# Editing a minibinder against a RimI-like acetylase

The target was a ribosomal protein S18 acetylase RimI-like enzyme from Actinomycetes.

Target sequence: MDAHPEIRTARPDDFARIAAVIDDWWGRPMQSAVPRLFLDHFHPTSLAADIADTGNRGDGGGGGDGGDGGDGGGGGGGGDGRDGLAGFLIGFPSPAQPDAAYIHFVGISPDHRRTGLGARFYERFFAIAREAGRSRVRAITSPVNTRSAAFHRAMGFTESGPIADYDGPGADRLLFERTL

Starting binder: NLPYTDEDLDKIIELLAKGQKPLPHELFELVDGLEEMISSPEATEEQKAKAQRIMDMLREMGFIQ

Predicted starting complex, target first:
Amino acid sequence: MDAHPEIRTARPDDFARIAAVIDDWWGRPMQSAVPRLFLDHFHPTSLAADIADTGNRGDGGGGGDGGDGGDGGGGGGGGDGRDGLAGFLIGFPSPAQPDAAYIHFVGISPDHRRTGLGARFYERFFAIAREAGRSRVRAITSPVNTRSAAFHRAMGFTESGPIADYDGPGADRLLFERTL
Amino acid sequence: NLPYTDEDLDKIIELLAKGQKPLPHELFELVDGLEEMISSPEATEEQKAKAQRIMDMLREMGFIQ
Repeated sequence: MDAHPEIRTARPDDFARIAAVIDDWWGRPMQSAVPRLFLDHFHPTSLAADIADTGNRGDGGGGGDGGDGGDGGGGGGGGDGRDGLAGFLIGFPSPAQPDAAYIHFVGISPDHRRTGLGARFYERFFAIAREAGRSRVRAITSPVNTRSAAFHRAMGFTESGPIADYDGPGADRLLFERTL
Repeated sequence: NLPYTDEDLDKIIELLAKGQKPLPHELFELVDGLEEMISSPEATEEQKAKAQRIMDMLREMGFIQ
């Protein structure tokens, strides 16, 4: 993996691109974890990253994947977003907490892990939250995922909790908050 | 560096044994770190065994295949 992906604002049609890859990225059925409503309603404050054009494949209007052969085949030219997804972030200004924005879900392609893409997503979301007039960003993780907790601390979040049974019995969650 | 310390591995085992549920969309990161532990020449045999035990627990609980 020799090119860094460009991060852009998500679009409603990114749902299909996420749905096409999410099971492979997780190694299990995960499509229900990103329902269409996340893209339909939160795309203006959410992010996607396309696999960068390396110059070894012209984007003559070909689609990604090969399922849309005419202009939909093959890997991606930058910018059009059809061929390859490197990652995504679902986040939004909280309607219930007027001083906060929330990061709900981050997915990174296995081929782009350990490239700093997650940190770049968070930095771009912080800018979105500031532009929306929010002074804090919040997220949760499971106490079981100590790497996610460490990532959040490294990104400047303060950890609190866990809150018992936050998502139902046995689903305790750590709370993270960063002041912008 | 290794993705988990001994304390991390012990805590994950304890939490899973008590029935704690990971967030589904965080499972890939958890599993990726466990597989890195298992394959790392820097990990001790005890660390690899604990990482494998966690993988087994996640499978038994139905969180991974």

All structures here were computer models, and the effects on binding were predicted from them rather than measured.

## Mutant 1: L27I and G33D

The pair L27I and G33D was predicted to strengthen binding over the starting design, the first reference. Both sites lay in the binder's second helix. Gly33 had only grazed target Arg147, whereas Asp33 formed salt bridges with target Arg114 and Arg147. Leu27 had rested against target Arg28, while Ile27 found no lasting partner. A carboxylate beside two arginines seemed the likelier source of the gain, though neither edit was tested alone. Both were carried forward.

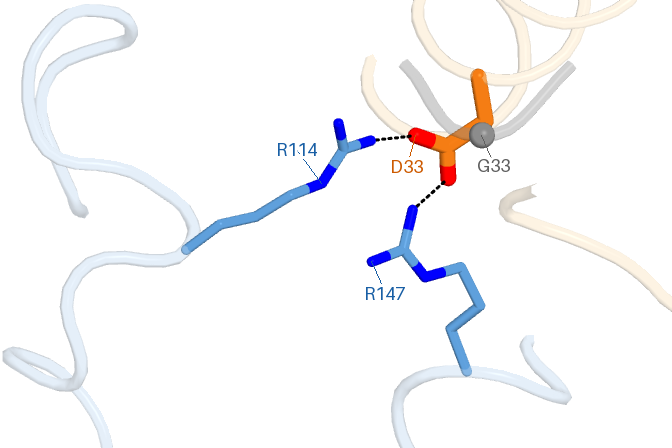
G33D beside target Arg114 and Arg147, with the old side chain in gray, the new one in orange and target residues in blue. The close-ups each come from a single predicted structure, whose polar contacts are dashed; a bond that most other predictions lack is treated as absent in the text.

## Mutant 2: P3W and L23S

For the loop edits P3W and L23S, the predicted effect was positive. Pro3 had touched only target Arg147, but Trp3 lay against Arg114 as well, plausibly because a broad aromatic ring suits arginine's flat, charged end. Ser23 gave up Leu23's backbone hydrogen bond to target Ser142 and most of its contact with Arg173. Target Arg114 also gained a hydrogen bond to the backbone of binder Asn1 and lost its salt bridge to Asp33. This double mutant became the reference.

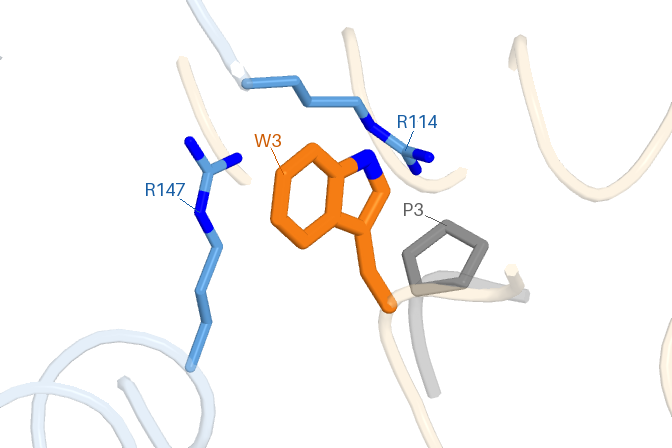
P3W with target Arg114 and Arg147.

## Mutant 3: S23R

S23R left predicted binding about the same. Where Ser23 had hardly reached target Arg173, the arginine lay against both Arg173 and Ile140 and hydrogen-bonded to the Ile140 backbone. It also brought two positive charges together, which may have cancelled the benefit of the added contact. The reference kept Ser23.

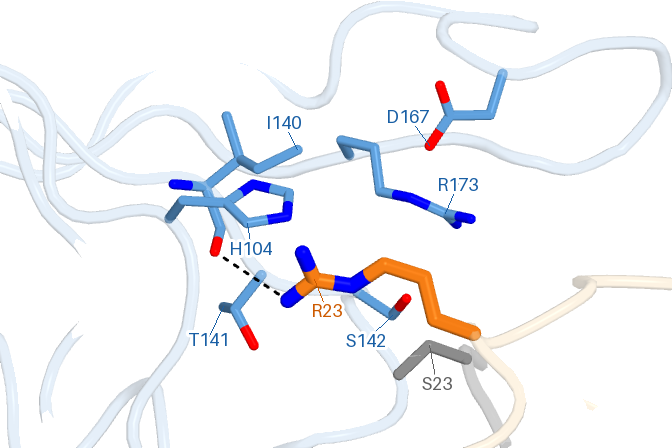
S23R among target residues including Ile140, Asp167 and Arg173.

## Mutant 4: D8N

D8N, in the first helix, was predicted to weaken binding greatly. Aspartate and asparagine both sat against target Thr146, so the contacts did not explain the drop. The two are close in shape, and one possibility was that the negative charge mattered near this arginine-bearing part of the target. The edit was dropped.

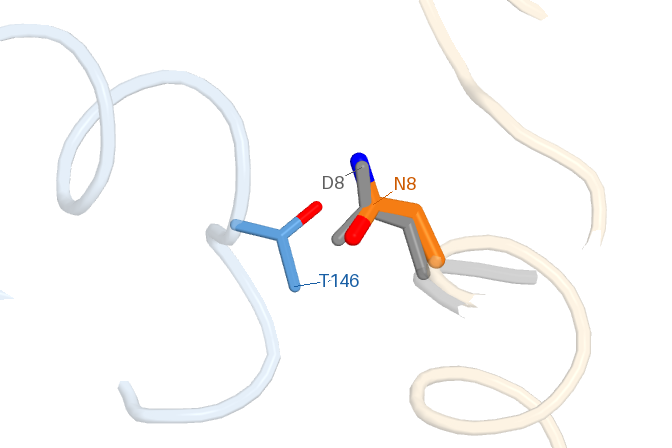
D8N next to target Thr146.

## Mutant 5: L15V

The predicted effect of L15V was strongly negative. Like leucine, valine at this first-helix position touched target Pro143 and Val144, and a few contacts even appeared elsewhere. Valine is shorter and its beta-branched shape is less suited to a helix, so a looser fit or a less stable helix could have been responsible. Leu15 stayed.

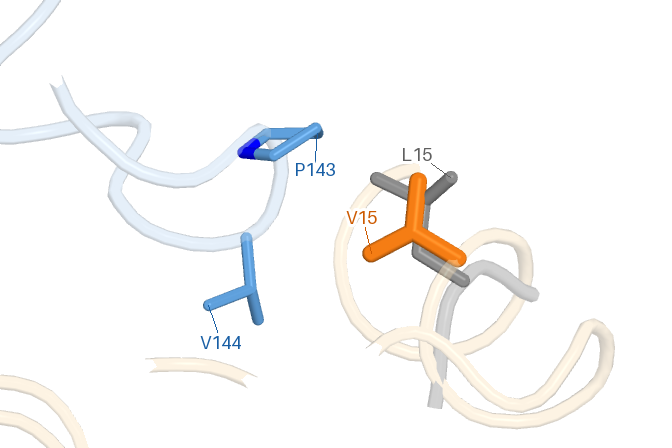
L15V with target Pro143 and Val144.

## Mutant 6: H25M and I64P

Together, H25M and I64P were predicted to weaken binding. His25, in the second helix, had nestled against target Trp26, Met30 and Phe105, with a hydrogen bond from its backbone to Trp26. Methionine still touched the two aromatic residues but lost Met30 and the bond. In the binder's tail, Pro64 kept little of Ile64's contact with target Arg28. Either loss could have mattered, and neither edit was kept.

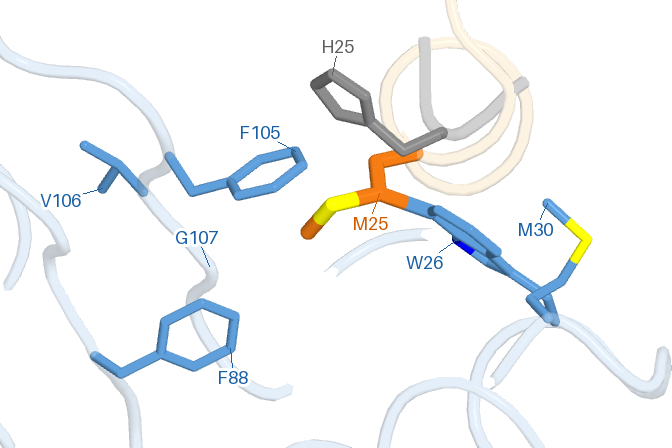
H25M among target residues including Trp26, Met30 and Phe105.

## Mutant 7: D33E

D33E had a negative predicted effect. Glutamate preserved the packing and salt bridge with target Arg147, but nearby binder Glu36 lost its salt bridge to target Arg114. Binder Asp8 and His25 also lost their packing against target Thr146 and Trp26, respectively. The extra methylene may have nudged the binder out of position, and the reference retained Asp33.

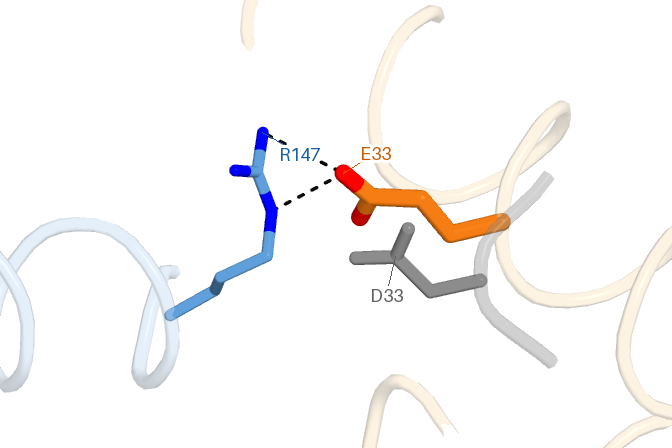
D33E beside target Arg147.

## Mutant 8: D8L and L15W

Combining D8L with L15W was predicted to weaken binding severely. In the reference, Asp8 met target Thr146 and Leu15 met target Pro143 and Val144. The mutant could not be placed reliably on the target, so its contacts were unknown. Crowding by tryptophan and loss of the charge were both reasonable guesses. The pair was discarded.

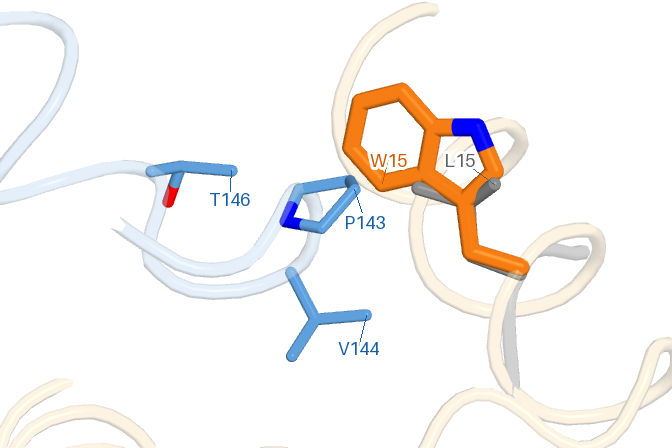
L15W with target Pro143, Val144 and Thr146.

## Mutant 9: D8E and Q20E

With D8E and Q20E, the predicted effect was large and negative. Glu8 still touched target Thr146. In the loop between the first two helices, Gln20 had hydrogen-bonded to the side chain of target Asp172. Glu20 bonded to that residue's backbone instead and reached target Pro143 and Val144, but it put two carboxylates close together. That repulsion, the extra length at binder position 8, or both could have accounted for the result. Neither edit went forward.

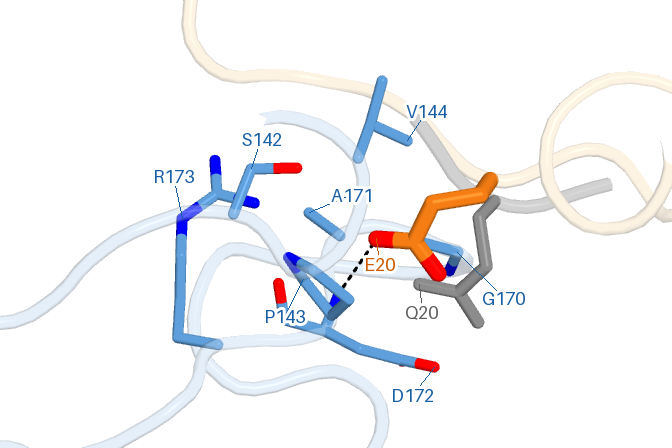
Q20E near target residues including Pro143, Val144 and Asp172.

## Mutant 10: K21I and H25I

A much weaker interaction was predicted for K21I plus H25I. In the loop, Ile21 kept Lys21's hydrogen bonds to target Gly170 and Arg173, which used the binder's backbone. Ile25 touched target Met30, Ala33 and Phe105 but lost both the packing and the hydrogen bond with Trp26. This made position 25 the more visible suspect, although removing the lysine's charge could also have contributed. The reference was unchanged.

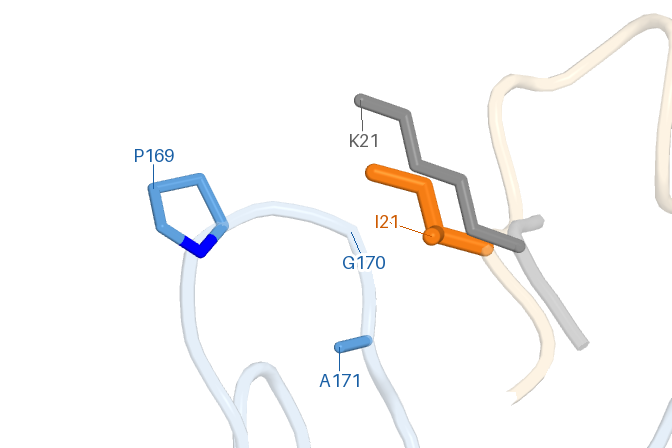
K21I alongside target Pro169, Gly170 and Ala171.

## Mutant 11: W3P and S23D

W3P and S23D were predicted to weaken binding sharply. Returning to proline kept the contact with target Arg147 but removed the one with Arg114, and binder Asn1 lost its hydrogen bond there too. Unlike serine, Asp23 formed a salt bridge with target Arg173, though it also sat near the negative charge of target Asp167. Binder His25 meanwhile lost its hold on target Trp26. The new salt bridge apparently could not offset these changes, and both edits were set aside.

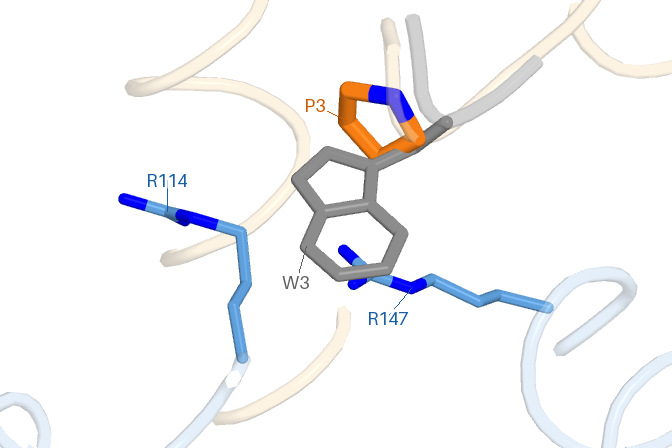
W3P beside target Arg114 and Arg147.

## Mutant 12: W3P

On its own, W3P had a strongly negative predicted effect. Proline again touched only target Arg147, where tryptophan had covered Arg114 too. This isolated the value of Trp3, which was retained, and suggested that it had driven the gain in mutant 2. It also meant that mutant 11 said little about S23D.

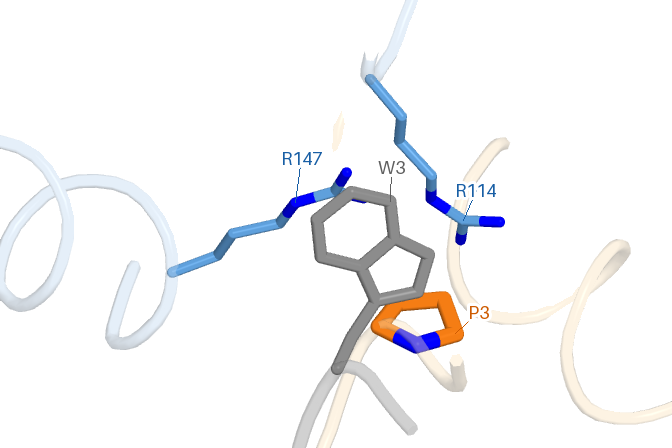
The single edit W3P with target Arg114 and Arg147.

## Mutant 13: Y4L and P24D

The prediction for Y4L with P24D was weaker binding. Tyr4, in the N-terminal loop, had lain against target Arg147, while leucine only brushed Thr146. At the start of the second helix, both Pro24 and Asp24 made just marginal contact with target Met30. Losing an aromatic ring beside arginine was a plausible cause, as was losing proline's rigidity. Neither edit was adopted.

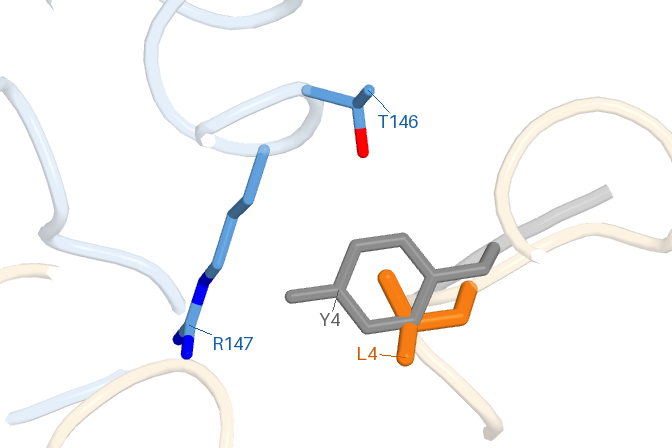
Y4L near target Thr146 and Arg147.

## Mutant 14: W3P and F28G

Pairing W3P with F28G gave a large negative predicted effect. Position 3 again lost target Arg114. In the second helix, Phe28 had packed against target Trp26, Arg28 and Met30, and glycine left only faint contact with the first two. Glycine also tends to destabilize helices, but W3P alone had already caused a large drop, so the cost of F28G could not be separated. The reference stood.

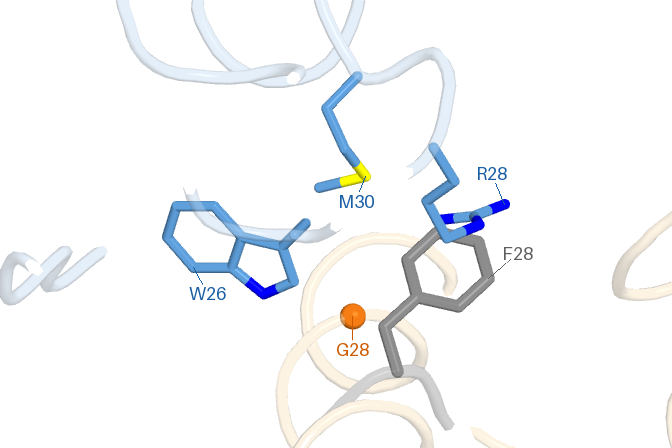
F28G with target Trp26, Arg28 and Met30.

## Mutant 15: W3D and D8T

W3D with D8T was predicted to weaken binding by a wide margin. Asp3 made no persistent contact, despite carrying a charge complementary to target Arg114 and Arg147, which tryptophan had covered. Thr8 touched target Thr146 as aspartate had, while binder Ile12 shifted from target Val144 to Thr146. Charge seemed a poor substitute for surface area at position 3, though both positions had already proved sensitive. The edits were not kept.

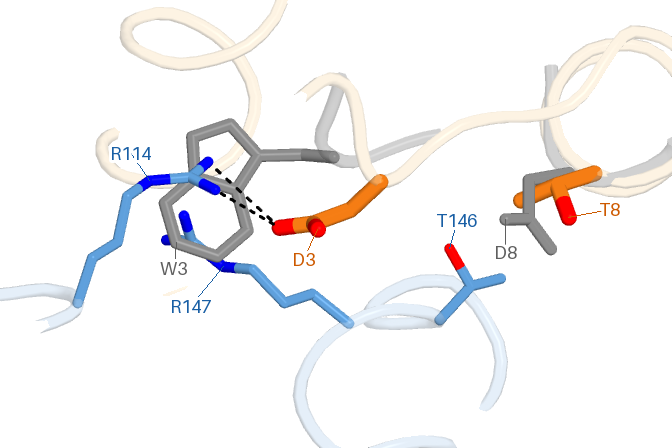
W3D and D8T with target Arg114, Thr146 and Arg147.

## Mutant 16: W3I and E36D

The predicted effect of W3I and E36D was negative. Ile3 still reached target Arg114 and Arg147, and Asp36 in the second helix preserved the salt bridge to Arg114. However, binder Asn1 lost its hydrogen bond to that arginine, and Asp8 came away from target Thr146. Isoleucine cannot stack on arginine as an aromatic ring can, which might explain the decline, though the shorter acid could have shared the blame. Trp3 and Glu36 remained.

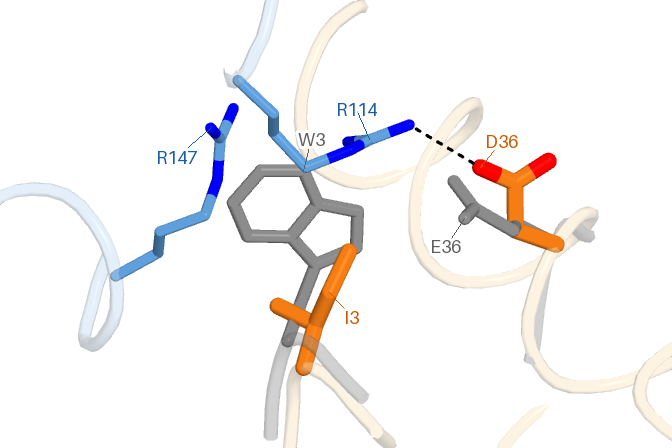
W3I and E36D beside target Arg114 and Arg147.

## Mutant 17: D32F

D32F was predicted to strengthen binding. Asp32, in the second helix, had formed a salt bridge with target Arg113, and phenylalanine traded it for packing against target Trp26. Binder Lys21 and Pro22 gained contacts with target Ala171 and Ser142, respectively, while His25 lost its backbone hydrogen bond to Trp26. Covering an aromatic surface was probably worth more here than a charge pair that had to compete with water. The edit was kept.

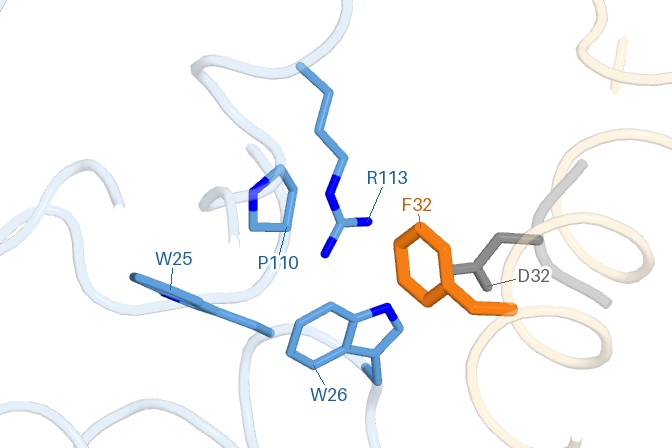
D32F among target Trp25, Trp26, Pro110 and Arg113.

## The final design and what the target favored

Mutant 17 was the best design overall. It carried P3W, L23S, L27I, D32F and G33D, had a confidently modelled interface, and was predicted to bind far better than the start.

Final binder: NLWYTDEDLDKIIELLAKGQKPSPHEIFELVFDLEEMISSPEATEEQKAKAQRIMDMLREMGFIQ

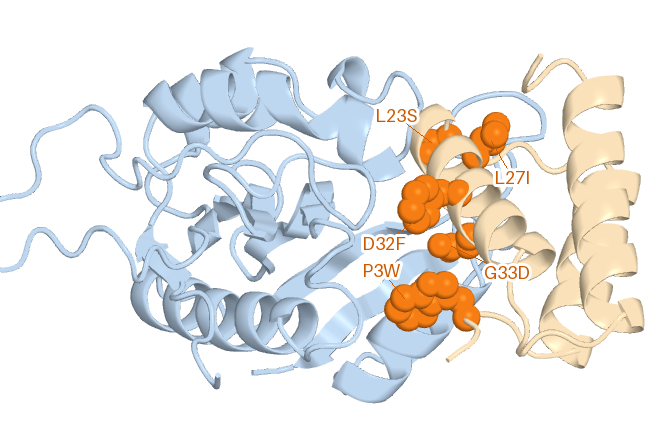
The final complex, with the target in pale blue, the binder in pale orange and the side chains that differ from the start as orange spheres.

The predictions favored aromatic side chains in two places, each supported by a single edit: binder Trp3 against target Arg114 and Arg147, and binder Phe32 against target Trp26. They also preferred aspartate to glutamate at binder position 33, opposite target Arg147. In the first helix they favored Asp8 beside target Thr146, and Leu15 against target Pro143 and Val144.

Paired edits gave less direct support for keeping the rings of binder Tyr4, His25 and Phe28, and a neutral Gln20 beside target Asp172. Binder Glu26 and the backbone of Lys21 supplied further hydrogen bonds in the final model, while position 23 accepted serine or arginine about equally.

The predictions argued against replacing Trp3 or Asp8, resizing Leu15 and, more tentatively, placing like charges together. Even conservative edits that preserved their contacts could be costly, and added contacts did not reliably mean stronger predicted binding.